Client: The target is a MerR family transcriptional regulator from the Terrabacteria group: MRIGEVAARAGVSVRSLRYYEEQGLLRSTRNPGGQRRYPDGAVDRVGLIQQLYASGLPSRAVREILPFADSGEVSPELLDLLVAERDRLDRRLAELQDVRDRLDRCIGEAHGQVPRDH

The starting nanobody, numbered sequentially along its chain, is: EVQLVESGGRLVRTGGSLRLSCAASGDIRNIYIMGWFRQAPGKEREVVAEINIQINTIWHADFVKGRFTISRDNAKNTVYLQMNSLKPEDTAVYYCAAKEQRFLRYSKYHWGQGTQVTVSS

A model of the two together, with the target as the first chain:
């Protein structure tokens, strides 16, 4: 498939496809005329790349997950990456809880400052 | 489990019209695309039209553009294929498809049983 055909079918821009190639997520070949071509599975691969980015995964994590999607085998390296992402999420949850707790304290202080006599 | 039930396939004459429907049921929480594929005898299954139900975008294959229209009933989990100006080469089994979004994996296609469309000359 040509780049324009993949873009139209996947619902993405040609610029996005070039970015995915630059990031090592998508591969193309050249025909004898020098034109870029994509394999038959490219539309589904682009769909997966988009879903992983929408989940907040960085390009390095997406790159490690794509071979797993192809083979179905979980490497020790992939397992370590998934654990690290879970740990990152746990840290962000703790940070958000801390922000919420600080806001609670601010609300409590503001509540005590509201003029009485109503 | 996703369940897809097609209906509406029948024999029609060249130039005629037909409307297919597909009702989705079961665990459809992660379905983000519904569409129609077809398979003529001795040929590979090919995509006809798709609708992304999350962003409400529609795609039609070039060979049916201007003749076929995919649509969705937002109140129901039902998609339709309006087929106009039918030609003998449109003769095929038409399959409803639903695409399930899966984290860390390629999307999974779910298929109906198919409905036969026959266009006579």
């Amino acid at each position: 498939m040509r780049i324009g055909e993949v873009a139209a079918r996947a619902g993405v821009s040609v610029r996005s496809l070039r970015y995915y190639e630059e990031q090592g997520l998508l591969r193309s070949t050249r025909n004898p005329g020098g034109q870029r071509r994509y394999p038959d599975g490219a539309v589904d691969r682009v769909g997966l790349i988009q879903q992983l980015y929408a989940s907040g995964l960085p390009s390095r994590a997406v790159r490690e997950i794509l071979p797993f999607a192809d083979s179905g085998e979980v490497s020790p390296e992939l397992l370590d990456l998934l654990v690290a992402e879970r740990d990152r999420l746990d840290r962000r949850l703790a940070e958000l809880q801390d922000v919420r707790d600080r806001l609670d304290r601010c609300i409590g202080e503001a509540h005590g400052q509201v003029p009485r006599d109503h | 489990e996703v369940q897809l039930v097609e209906s509406g396939g029948r024999l029609v004459r060249t130039g005629g019209s037909l409307r297919l429907s597909c009702a989705a049921s079961g665990d459809i929480r992660n379905i983000y695309i519904m569409g129609w594929f077809r398979q003529a005898p001795g040929k590979e299954r090919e995509v006809v039209a798709e609708i992304n139900i999350q962003i409400n975008t529609i795609w039609h294959a070039d060979f049916v553009k201007g003749r076929f229209t995919i649509s969705r009933d937002n109140a129901k989990n039902t998609v339709y294929l309006q087929m106009n100006s039918l030609k003998p080469e449109d003769t095929a089994v038409y399959y409803c498809a639903a695409k399930e979004q899966r984290f860390l994996r390629y999307s999974k296609y779910h298929w109906g049983q198919g409905t036969q469309v026959t266009v006579s000359s």

Consultant: Every structure here is predicted, and every outcome comes from comparing computed interfaces rather than from measurement.

Client: The first round changes the binder's Glu50 to Ile, Arg105 to Trp, Tyr106 to Ile and Ser107 to Trp. What happens?

Consultant: Glu50, in CDR2, forms a salt bridge with target Arg9. In CDR3, Tyr106 lies against target Asp44, Arg45, Leu48, Ala69 and Asp70, hydrogen bonding to Arg45 and Asp70. Arg105 only grazes the target, and Ser107 has no steady partner. The variant is predicted to bind worse. It has no reliable pose; losing the salt bridge and tyrosine may contribute.

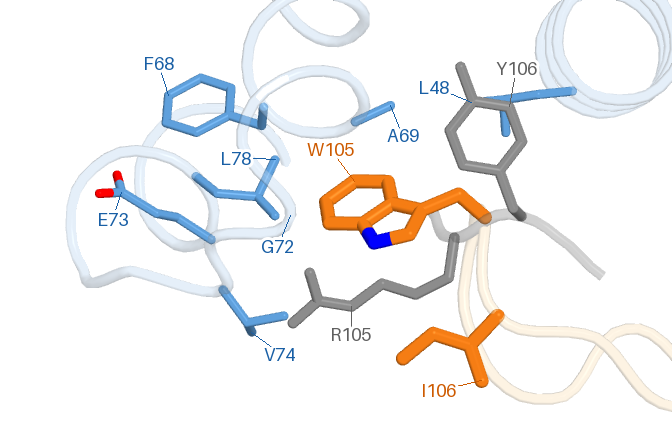
Arg105 to Trp and Tyr106 to Ile near target Leu48, Ala69 and Gly72, with old side chains gray, new ones orange and target residues blue. These views use one predicted model apiece and draw its polar contacts as dashes; the text follows the consensus of the predictions, so the two can differ.

Client: What about Ser107 to Pro alone?

Consultant: This CDR3 serine makes no lasting contact. With proline, the design is predicted to bind far better and becomes the incumbent, the basis for further substitutions. Pro107 rests against target Asp44, binder Tyr109 gains a hydrogen bond to that aspartate, and binder Leu104 reaches target Leu78. Proline may stiffen the loop in a useful shape, although binder Lys99 now approaches the similarly charged target Arg9.

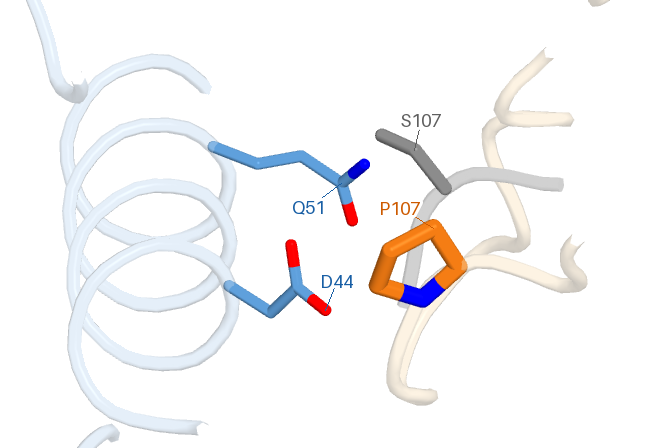
Ser107 to Pro near target Asp44 and Gln51.

Client: And Arg105 to Lys?

Consultant: The arginine now touches target Gly72 and hydrogen bonds to its backbone. Lysine is predicted to be tolerated, with little change, so the incumbent stays. It keeps the contact without the hydrogen bond, suggesting that bond matters little.

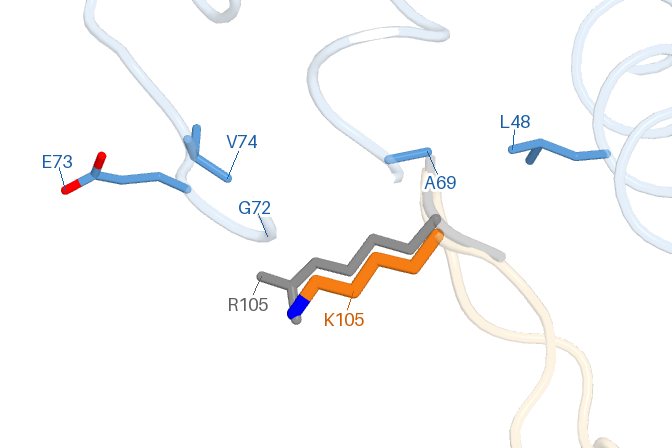
Arg105 to Lys near target Ala69 and Gly72.

Client: How does Phe103 to Asp fare?

Consultant: This CDR3 ring only brushes target Gln51 and Ser55. The modelled interface deteriorates sharply. Aspartate still grazes Gln51, but binder Leu104 loses target Leu78. A charge may be costly beside the target's nonpolar residues.

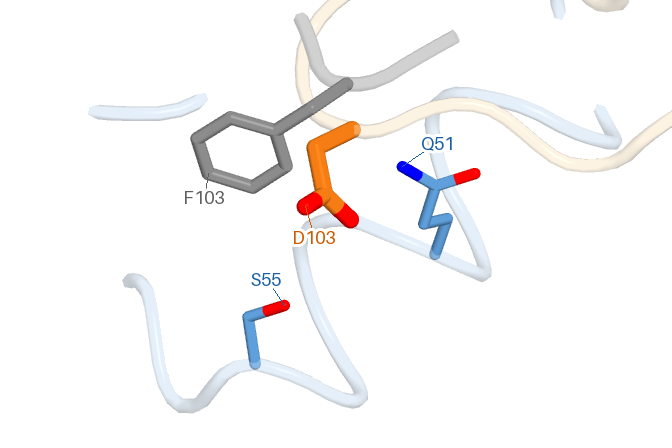
Phe103 to Asp near target Gln51 and Ser55.

Client: What of Pro107 to Lys with Tyr109 to Phe?

Consultant: Both old residues touch target Asp44, the tyrosine adding a hydrogen bond. The pair is predicted to be very damaging. No dependable pose emerges, and the missing proline ring, the missing hydroxyl or both could be responsible.

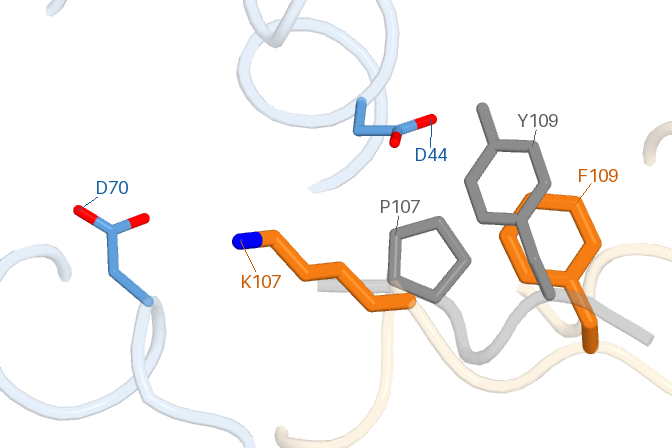
Pro107 to Lys and Tyr109 to Phe near target Asp44 and Asp70.

Client: And Tyr106 to Pro with Pro107 to Ser?

Consultant: Tyr106 fills the site around target Arg45 and Leu48, while Pro107 meets target Asp44. This variant is predicted to bind far worse. Both replacements make only faint contact, and binder Tyr109 loses Asp44. New contacts with target Gly11, Gln51 and Leu52 apparently cannot compensate.

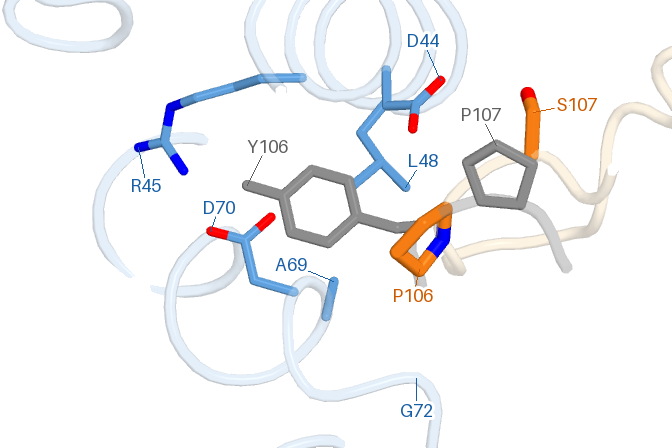
Tyr106 to Pro and Pro107 to Ser near target Asp44, Arg45 and Leu48.

Client: What does Pro107 to Asn do by itself?

Consultant: It removes the ring lying against target Asp44 and is predicted to impair binding greatly. Asparagine finds no steady partner, though binder Tyr106 regains its hydrogen bond to target Asp70. Like serine, asparagine probably leaves the backbone too free.

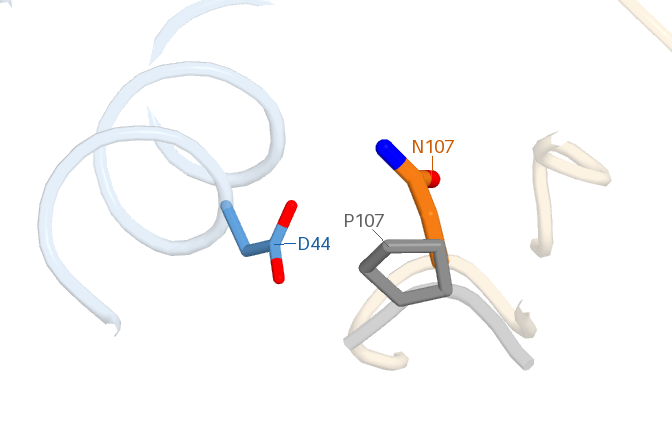
Pro107 to Asn near target Asp44.

Client: How about Trp59 to Asp?

Consultant: This CDR2 tryptophan covers target Ala8 and Arg9. By the model, the variant is much less likely to bind. It cannot be placed confidently, but a small acid presumably cannot replace a broad ring, even beside an arginine.

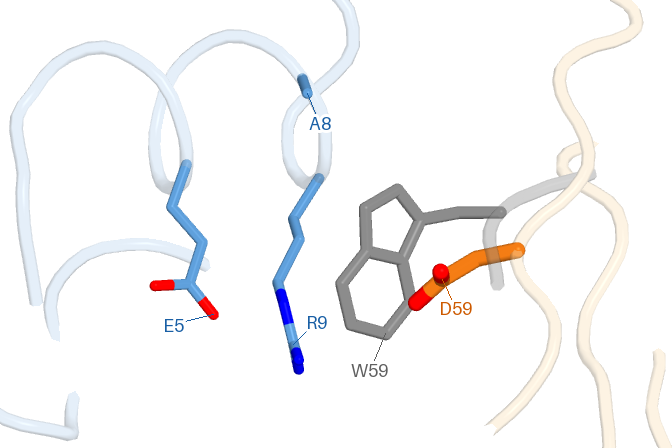
Trp59 to Asp near target Glu5, Ala8 and Arg9.

Client: And Arg102 to Ser with Tyr106 to Pro?

Consultant: Arg102, in CDR3, skims target Gln51, whereas Tyr106 packs widely and hydrogen bonds to target Arg45. The combination is predicted to bind much worse. Its pose is uncertain; I suspect the tyrosine's loss, though this round does not isolate it.

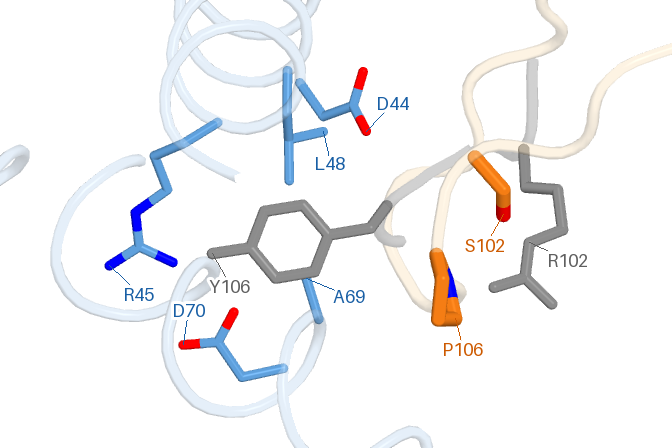
Arg102 to Ser and Tyr106 to Pro, with target Asp44, Arg45 and Leu48.

Client: What about Phe103 to Pro with Arg105 to Trp?

Consultant: Phe103 lightly touches target Gln51 and Ser55, and Arg105 bonds to the backbone of target Gly72. The modelled interface improves, making this the incumbent. Trp105 spreads over target Ala69, Gly72, Glu73 and Val74, while Pro103 grazes target Leu48, Gln51 and Leu52. The wider packing may outweigh lost contacts with target Ala8 and Leu78, but neither substitution can be credited alone.

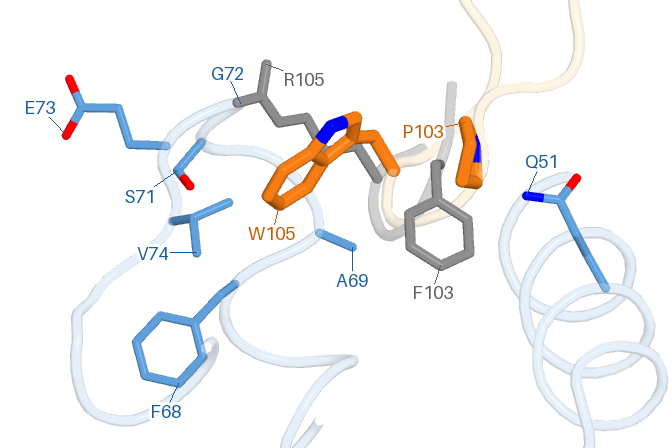
Phe103 to Pro and Arg105 to Trp near target Gln51, Gly72 and Val74.

Client: And Glu50 to Tyr?

Consultant: The glutamate pairs with target Arg9. Tyrosine is predicted to be severely damaging. There is no trustworthy pose, but lost charge pairing and added bulk are plausible causes.

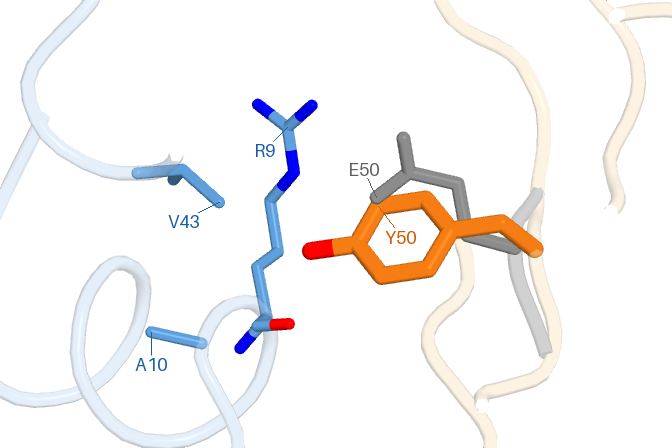
Glu50 to Tyr, laid onto the earlier design's pose, near target Arg9, Ala10 and Val43.

Client: What follows from Tyr32 to Asn, Asn52 to His, Lys99 to Arg and Tyr106 to Phe?

Consultant: Tyr32 in CDR1 and Asn52 in CDR2 lack steady contacts. Lys99 in CDR3 forms a salt bridge with target Asp44, and Tyr106 hydrogen bonds to target Arg45 and, backbone to backbone, Ala69. The design is predicted to bind far worse. Asn32 stays clear, His52 brushes target Ala10 and Gly11, and Arg99 keeps the bridge. Phe106 retains the packing but neither hydrogen bond, which hints, without proof, that the hydroxyl matters.

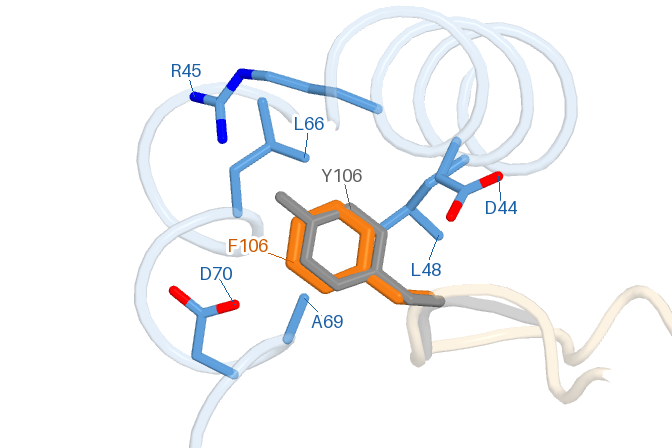
Tyr106 to Phe near target Arg45, Leu48 and Ala69.

Client: How about Thr57 to Asn, Pro103 to Met, Leu104 to Ile and Trp105 to Arg?

Consultant: Thr57, in CDR2, grazes target Ala8, and Pro103 sits loosely by target Gln51. Leu104 meets target Leu82, and Trp105 covers the patch around target Gly72. The set is predicted to be advantageous and becomes the incumbent. Asn57 hydrogen bonds to the backbones of target Ala8 and Arg9 and touches Gly11. Met103 lies against target Gln51 and bonds to it through its own backbone, Ile104 contacts target Ile65, and Arg105 recovers its Gly72 bond. The added hydrogen bonds may explain the shared gain.

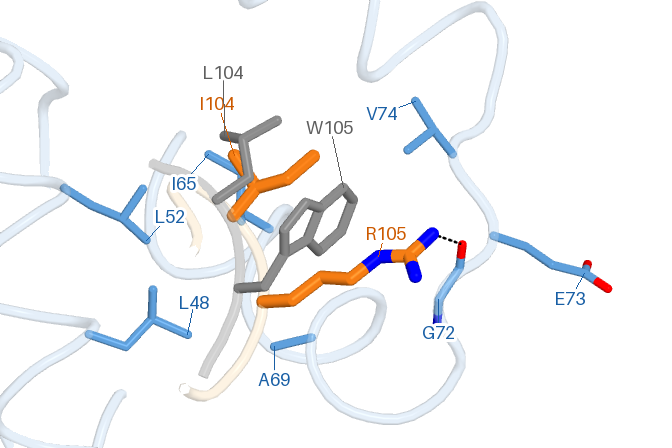
Trp105 to Arg and Leu104 to Ile near target Ile65 and Gly72.

Client: And Asn57 to Asp, Ile104 to Leu, Arg105 to Leu and Tyr106 to His?

Consultant: Asn57 and Arg105 bond to the target backbone, Ile104 touches target Ile65, and Tyr106 occupies the site around target Arg45. Together the substitutions are predicted to impair binding. Asp57 and Leu105 lose the backbone bonds, and Leu104 shifts to target Leu82. His106 bonds to target Asp70 but gives up Asp44 and Leu48. The smaller ring may hurt, as may aspartate's lack of a side-chain hydrogen bond donor.

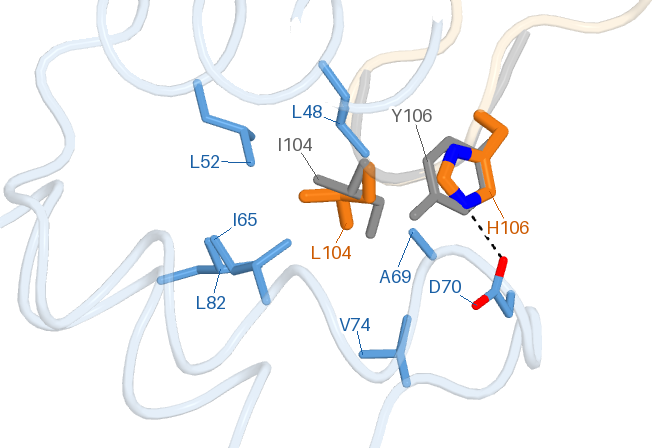
Tyr106 to His and Ile104 to Leu near target Ile65, Asp70 and Leu82.

Client: What about Glu50 to Gln with Asn57 to Thr?

Consultant: Glu50 pairs with target Arg9, and Asn57 bonds to the target backbone at Ala8 and Arg9. This variant is less likely to bind, by the model. Gln50 trades the salt bridge for a bond to Arg9's backbone, Thr57 has no steady contact, and binder Gln101 loses its bond to target Gln51. A looser hold around Arg9 is a likely reason.

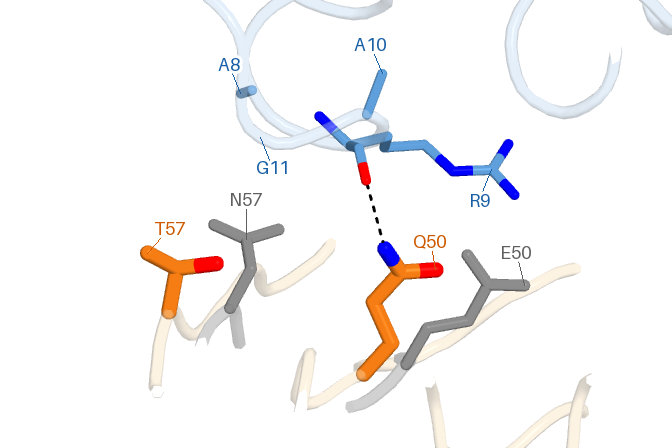
Glu50 to Gln and Asn57 to Thr near target Ala8, Arg9 and Gly11.

Client: And Arg102 to Gly, Tyr106 to Ile, Pro107 to Ser and Tyr109 to Trp?

Consultant: Arg102's backbone bonds to target Gln51, and the other three all touch target Asp44. The result is predicted to bind much worse. No convincing pose appears, perhaps because the loop's shape and packing are disturbed together.

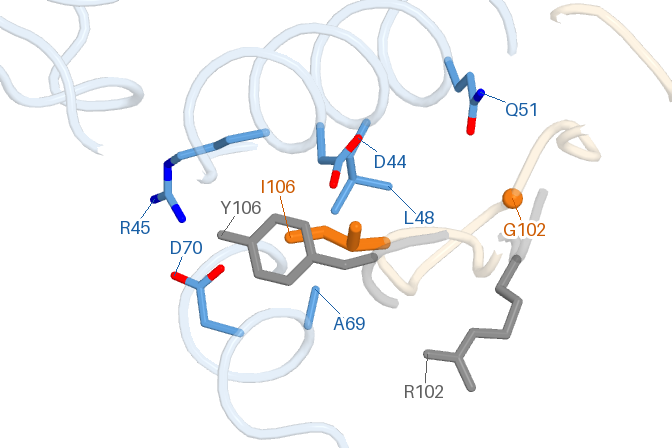
Tyr106 to Ile and Arg102 to Gly near target Asp44, Arg45 and Gln51.

Client: What does Ile104 to Leu do alone?

Consultant: The isoleucine rests on target Ile65. The modelled interface is essentially unchanged, and the incumbent stays. Leucine also reaches Ile65, so either nonpolar shape seems to serve.

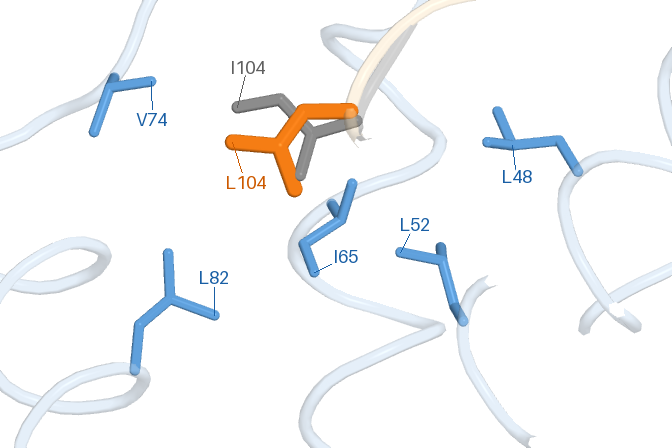
Ile104 to Leu near target Leu52, Ile65 and Leu82.

Client: Which design is best overall?

Consultant: The incumbent from round thirteen: EVQLVESGGRLVRTGGSLRLSCAASGDIRNIYIMGWFRQAPGKEREVVAEINIQINNIWHADFVKGRFTISRDNAKNTVYLQMNSLKPEDTAVYYCAAKEQRMIRYPKYHWGQGTQVTVSS

It differs from the start by Thr57 to Asn, Phe103 to Met, Leu104 to Ile and Ser107 to Pro. It is predicted to bind far better than the start, with a confidently modelled interface.

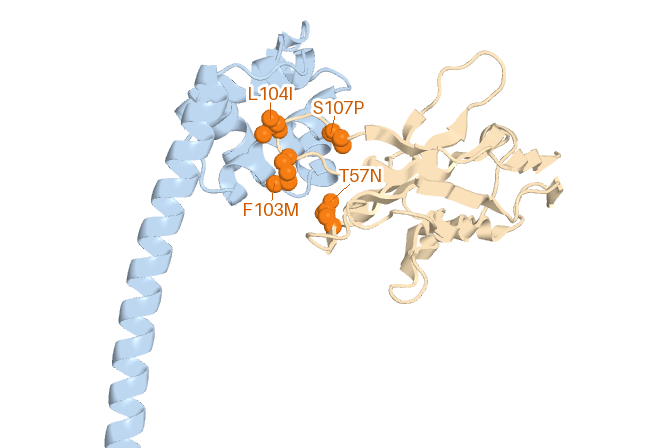
The final complex, with the target pale blue, the binder pale orange and side chains that differ from the start as orange spheres.

Client: So what does this target want from a binder?

Consultant: The predictions favor two anchors. Around target Arg9, they favor an acid at binder position 50, a broad aromatic ring at 59 and probably a hydrogen bond donor such as asparagine at 57. Around target Asp44 and Arg45, they favor binder Pro107, the clearest single gain, with tyrosines at 106 and 109 and a positive charge at 99, although those three positions are never varied alone.

Binder position 104 accepts leucine or isoleucine, and 105 accepts arginine or lysine, or tryptophan alongside Pro103. Position 103 appears to prefer nonpolar residues. The predictions argue against aspartate at 59 or 103, replacing Glu50 with a neutral residue, and giving up Tyr106 or Pro107.